The target is a thioesterase from Flavobacteriaceae.

Target sequence: MQIFKKEIKVVQDDLDQLNHVNNVRYVQWIQDIAEAHWLKNASQNILDNYYWVLVKHTINYKGQAFLGDTVLIKTFVESSKGVSSIRKVEMHNQNSEKLIITSETKWCLIDKKNNRPTRITSEIAEMFN

Starting binder: EEEDELEEEIEEFLREIEEGKENFRRQLEFLKRNPYLFGEVEETFSYFSPEFYEILEEILEER

Co-folded model of the target and the binder:
Amino acid sequence: MQIFKKEIKVVQDDLDQLNHVNNVRYVQWIQDIAEAHWLKNASQNILDNYYWVLVKHTINYKGQAFLGDTVLIKTFVESSKGVSSIRKVEMHNQNSEKLIITSETKWCLIDKKNNRPTRITSEIAEMFN
Amino acid sequence: EEEDELEEEIEEFLREIEEGKENFRRQLEFLKRNPYLFGEVEETFSYFSPEFYEILEEILEER
């Protein structure tokens, strides 16, 4: 399975009123890295014909990040079956080396032509191997 | 027969997606209101990708 990584430096706009990264911002970052991983692997033809919809989102909040910290985000697609896939995300505070978040998301593949769920082809599933 | 099972799965997802849109905003507001959230928290919601970013931006811009 292909592991995709991204680093984000925490800035003021990421913080809540308690000076920790906002819990909602992590949801945004989970979406962002899933999209980036898809865009890295998908050909233009695939991008023209398909997109993903998030169906289920489970987050385990384990720690915090602060202004100026660097967050290391890792993701991979664990499995694909039928019309859906399971993605895992982990975020570590690079400065403290502690786990901030684990997440599991379930995504449904949508055919752009008719905007309906469609079967994940072996080509698409193998992109993430 | 296999196409029938796939079509049933598709229709189930379409219903869940539509119903989940209305819950998505409330779930994000919950996360924002609970800055001390710690431990295992399971939140289930559904959304279409374009609507996700629109709703997210609204929640993050609210003070």

All structures and binding effects described here were computed rather than measured, so however plausible, they remain predictions.

## Trial 1: T44Y and Y53K

Introduced into the starting design, T44Y and Y53K produced a predicted gain in binding. On the binder's strand, Tyr44 rested against target Lys56, which threonine had only grazed. In the second helix, Lys53 traded tyrosine's contact with target Gln31 for a salt bridge to Glu35. Either change could have helped, and the pair became the reference for the next trial.

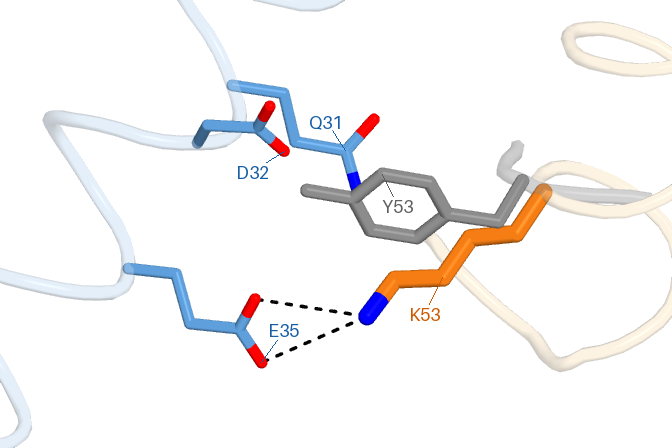
Y53K near target Gln31, Asp32 and Glu35, with the old side chain in gray, the new one in orange and target residues in blue. Each close-up shows one of several predicted models, with close polar atoms joined by dashes; only those that persist from model to model count as bonds in the text.

## Trial 2: S49Q and L56I

Basically, S49Q and L56I left predicted binding where it was. Gln49 brushed target Gln31, Glu35 and Trp52, where serine had made no lasting contact, and Ile56 met target Gln28 as leucine had. The reference stayed unchanged.

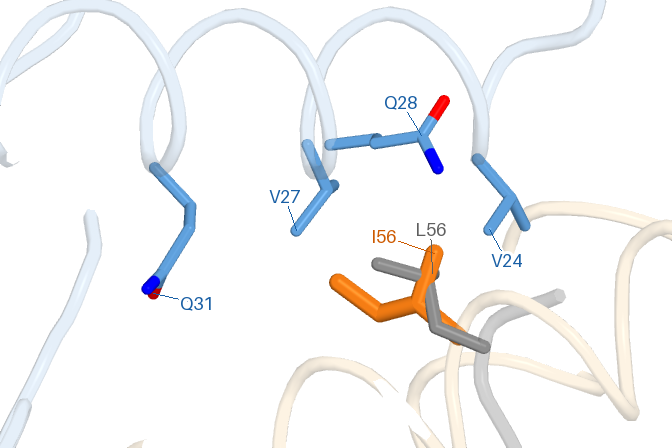
L56I beside target Val24, Val27, Gln28 and Gln31.

## Trial 3: E43F, F45A and F48P

With E43F, F45A and F48P, the binder was expected to bind better. Phe43 kept the backbone hydrogen bond to target His57 and added side-chain packing there. Ala45 gave up its own His57 contact but still touched target Leu54 and bonded to the Val55 backbone. In effect, an aromatic ring had moved to a strand position, which may have suited His57 better. Position 48 had no stable contact before or after. All three edits were kept.

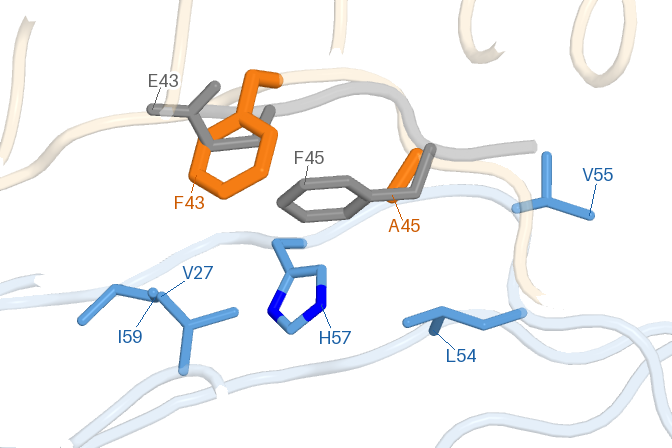
F45A and E43F near target Leu54, Val55, His57 and Ile59.

## Trial 4: E7Q, L31F and Y47N

Added to the reference, E7Q, L31F and Y47N produced a computed loss in binding. Neutral Gln7 could not keep the salt bridge to target Arg116. Phe31 reached target Val27 and Ile59 but lost the backbone hydrogen bond to Asn23. Asn47 gave up tyrosine's packing against target Leu54 and Trp107, along with the backbone bond to Leu54. Any of these losses might have mattered, and the edits were dropped.

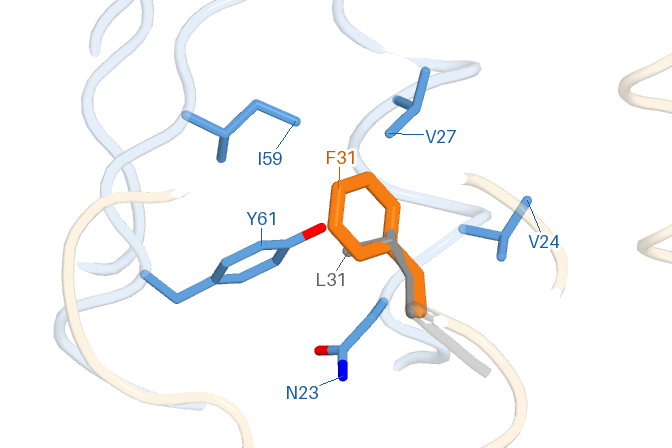
L31F among target Asn23, Val27, Ile59 and Tyr61.

## Trial 5: S46G

On its own, S46G pushed predicted binding sharply upward. Serine in this binder loop had only skimmed target Val53 and Leu54, whereas Gly46 formed a backbone hydrogen bond with Leu54. Glycine tolerates backbone angles that other residues resist, which probably let the loop continue the pairing along the target's strand. The gain came even though binder Tyr47 lost its side-chain packing. Gly46 joined the reference.

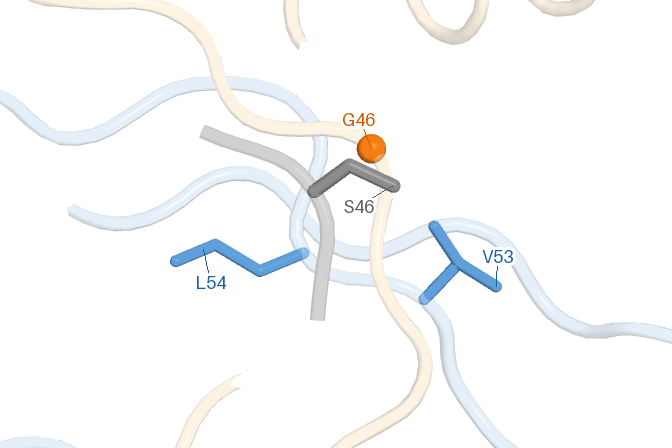
S46G next to target Val53 and Leu54.

## Trial 6: P35L, E42Y and Y47K

Given P35L, E42Y and Y47K, the binder was predicted to bind about equally well. Leu35 extended proline's contact with target Leu18 to Asp16 and Gln17. Tyr42 lay against target Lys56 and Thr58 but forfeited the salt bridge to Lys56. Lys47 preserved the backbone bond to target Leu54, which needs no particular side chain. Gains and losses may have cancelled, and none of the edits was kept.

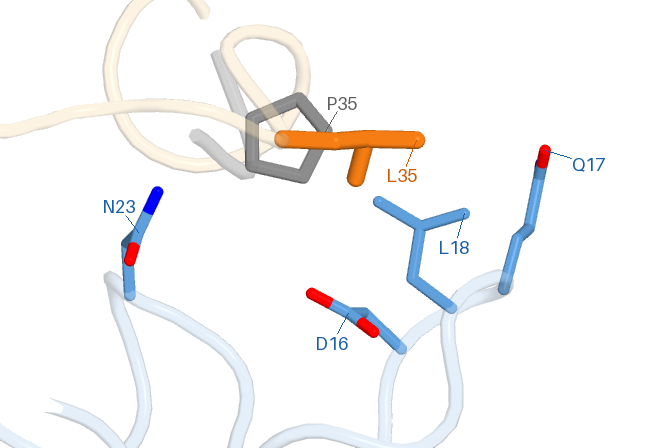
P35L near target Asp16, Gln17, Leu18 and Asn23.

## Trial 7: L6I and L31F

In the reference, L6I and L31F produced a large predicted loss in binding. Ile6, in the first helix, touched target Gly82 and Arg119 just as leucine had. Phe31 held the backbone bond to target Asn23 but lost leucine's fit against Tyr61. That made position 31 the likelier cause, although the contacts hardly explained so large a drop. Both edits were discarded.

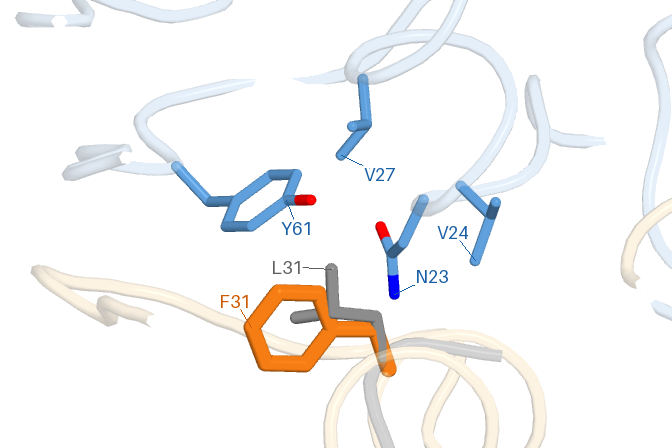
L31F with target Asn23, Val24, Val27 and Tyr61.

## Trial 8: L6E, L31H and A45G

Together, L6E, L31H and A45G pushed modelled binding steeply downward. Glu6 exchanged nonpolar packing for a salt bridge with target Arg119, and His31 added a hydrogen bond to target Tyr61. Gly45 kept its backbone bond but had no methyl group to set against target Leu54. Elsewhere, binder Glu9 and Glu16 lost their links to target Val83 and Lys106. The new polar contacts apparently did not repay these losses, and the reference stood.

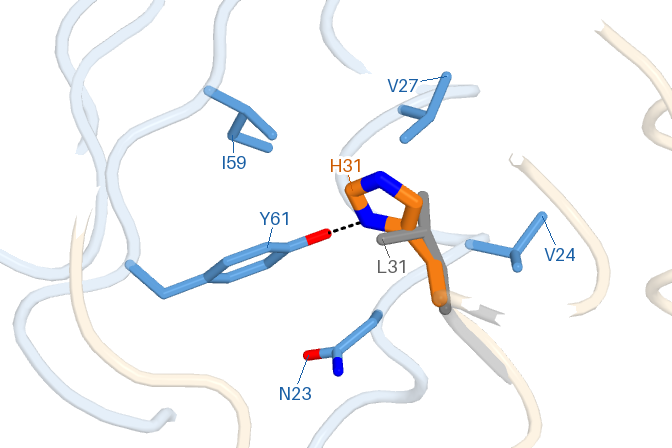
L31H among target Asn23, Val27, Ile59 and Tyr61.

## Trial 9: P48L and L56I

When P48L and L56I were made, the binder was expected to bind far worse. Pro48 had by now settled against target Tyr51 and Val53, but Leu48 reached only Tyr51. Ile56 kept target Gln28 and lost Val27. Since L56I had been part of a neutral pair in trial 2, losing proline's stiffening of the loop was a plausible cause, though the reference had changed in between. Neither edit was retained.

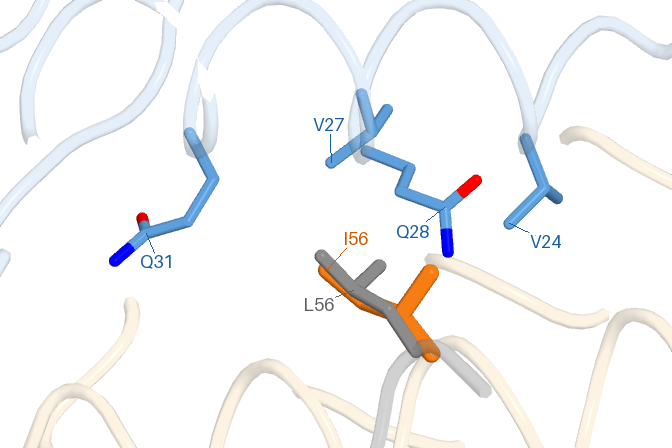
L56I near target Val24, Val27, Gln28 and Gln31.

## Trial 10: F13I and S49Q

Brought into the reference, F13I and S49Q produced a computed gain in binding. Ile13, in the first helix, kept target Lys106 and Cys108 while giving up Val55, Val83 and Ser84. Ser49 had been hydrogen-bonded to target Gln31; the longer Gln49 lay along Gln31, Glu35 and Trp107 and made a backbone bond with Trp52. S49Q had brought no gain alongside L56I, so any benefit may have depended on its surroundings. Both edits were carried forward.

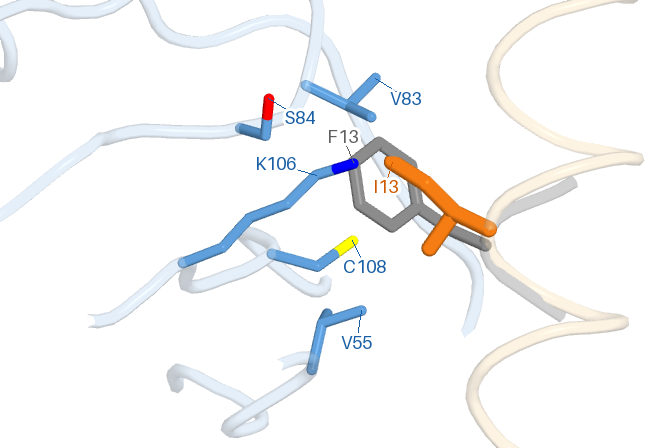
F13I near target Val55, Val83, Ser84, Lys106 and Cys108.

## Trial 11: F52A and E57R

In combination, F52A and E57R pushed predicted binding upward. Ala52, in the second helix, shed phenylalanine's packing with target Val27, Gln31, Leu54 and Trp107, and Arg57 lost glutamate's faint touch on target Gln28. These losses did not explain the result. However, binder Leu28 gained contact with target Val27, and binder Val41 and Phe43 with target Ile59, so removing the ring may have let other residues settle closer. This design became the reference.

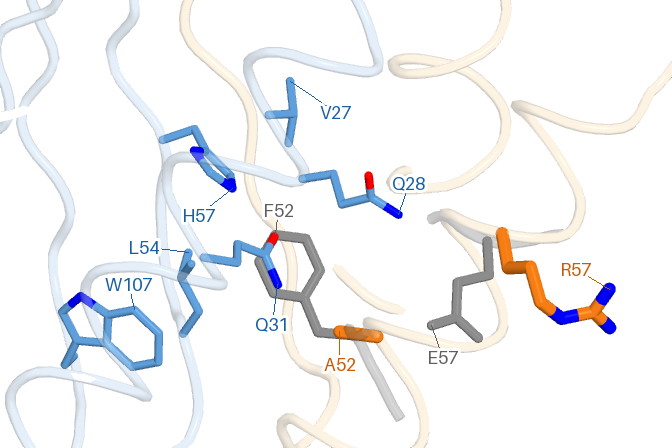
F52A and E57R near target Val27, Gln28, Gln31, Leu54 and Trp107.

## Trial 12: I13W and A45L

Carrying I13W and A45L, the binder was predicted to bind far worse. Trp13 added target Val55, Val83 and Ser84 to isoleucine's contacts, while Leu45 reached nothing that alanine had not. Binder Leu6, Ile10 and Glu16 all lost contacts, suggesting that the added bulk shifted the first helix. The edits were set aside.

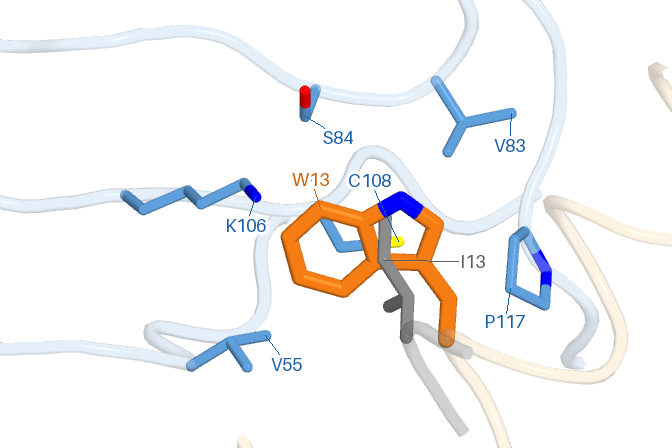
I13W among target Val55, Val83, Ser84, Lys106 and Cys108.

## Trial 13: I13L, L14F and R63A

Applied to the reference, I13L, L14F and R63A produced a modelled loss in binding. Leu13 met target Val55 instead of Lys106 and Cys108. Phe14 added target Arg116 to the existing Pro117 contact, and Ala63 lost a marginal touch on target Gln17. The contacts with target Val27 and Ile59 gained in trial 11 also vanished. No single edit could be blamed, and none was kept.

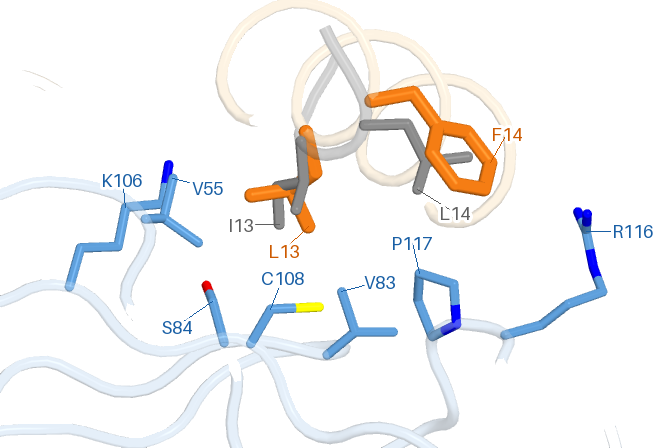
I13L and L14F near target Val55, Lys106, Cys108, Arg116 and Pro117.

## Trial 14: F38E

Essentially, F38E did not move predicted binding. Phenylalanine in this binder loop had leaned on target Lys62, whereas Glu38 only skimmed Tyr61 and formed no salt bridge with the lysine. The ring's contact therefore seemed to contribute little. The reference kept Phe38.

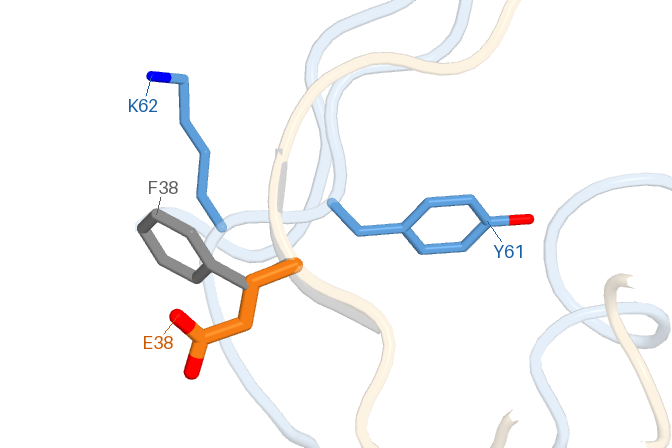
F38E beside target Tyr61 and Lys62.

## Trial 15: A45M

With A45M alone, the binder was expected to bind worse. Met45 kept alanine's contacts and added target His57, but binder Leu28 and Val41 lost their packing with target Val27 and Ile59. A longer side chain probably crowded the site, a reading consistent with the earlier trials that removed phenylalanine and introduced leucine here. Ala45 stayed.

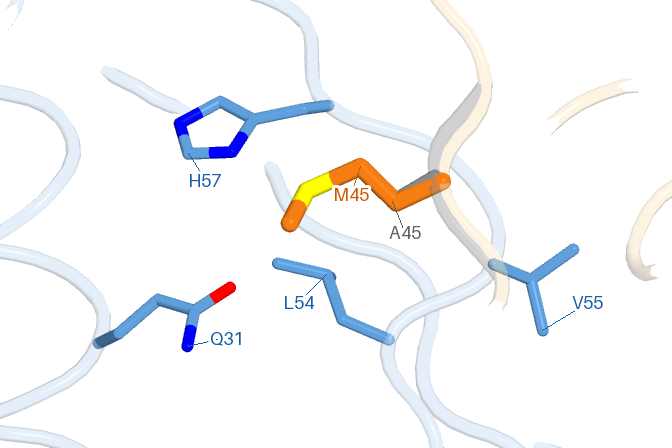
A45M near target Gln31, Leu54, Val55 and His57.

## Trial 16: Y36G

Introduced into the reference, Y36G produced no net change in computed binding. Tyr36, in a binder loop, had rested on target Leu18, while Gly36 only grazed target His20, Asn23 and Gln64. This ring also appeared dispensable, but with no gain the reference was left alone.

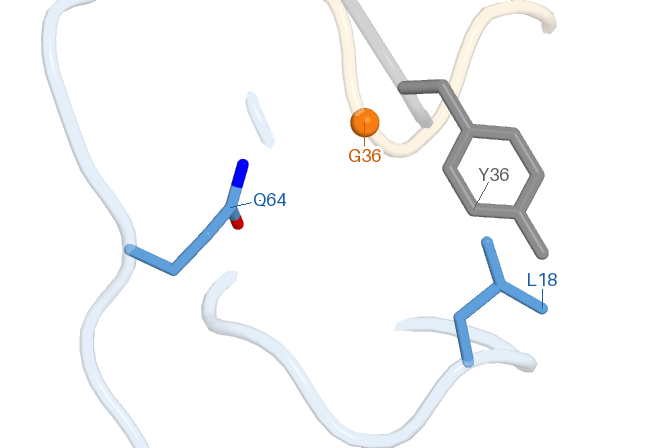
Y36G near target Leu18 and Gln64.

## What the target wants from a binder

The best design was the one from trial 11, predicted to bind far better than the start through a confidently modelled interface. It carried F13I, E43F, T44Y, F45A, S46G, F48P, S49Q, F52A, Y53K and E57R.

Final binder: EEEDELEEEIEEILREIEEGKENFRRQLEFLKRNPYLFGEVEFYAGYPQPEAKEILREILEER

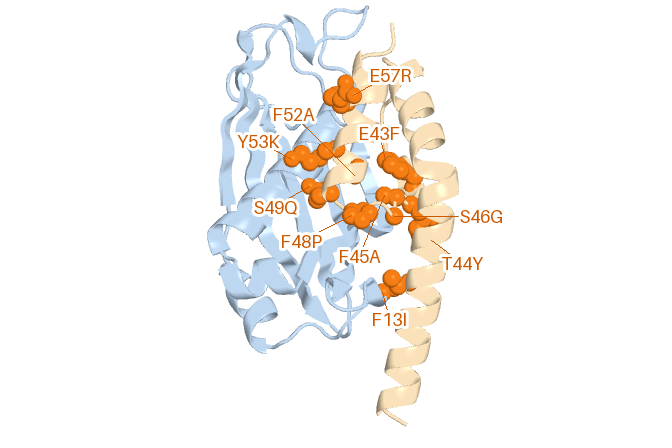
The final complex, with the target in pale blue, the binder in pale orange and side chains that differ from the start as orange spheres.

Above all, the predictions favored backbone pairing between binder positions 39 to 46 and the target's strand from Leu54 to Tyr61. Glycine at 46 had the clearest support, followed by alanine over methionine at 45, since each was tested alone. Aromatic residues at 43 and 44, facing target His57 and Lys56, and proline at 48 arrived in favorable combinations.

In the binder's first helix, the favored designs had leucine at 6 near target Arg119, isoleucine at 13 against Lys106 and Cys108, and leucine at 31 against Tyr61. In the second, they had glutamine at 49 near target Gln31, a small residue at 52, lysine at 53 opposite Glu35, and leucine at 56 against Val27 and Gln28. The binder's rings at 36 and 38 mattered little.

The predictions argued against enlarging binder position 45. Less firmly, because other edits came along, they also disfavored glycine there, tryptophan at 13, and replacing Leu6, Leu31 or Pro48. A larger side chain that touched more of the target often came with lost contacts elsewhere, so fit appeared to matter more than bulk.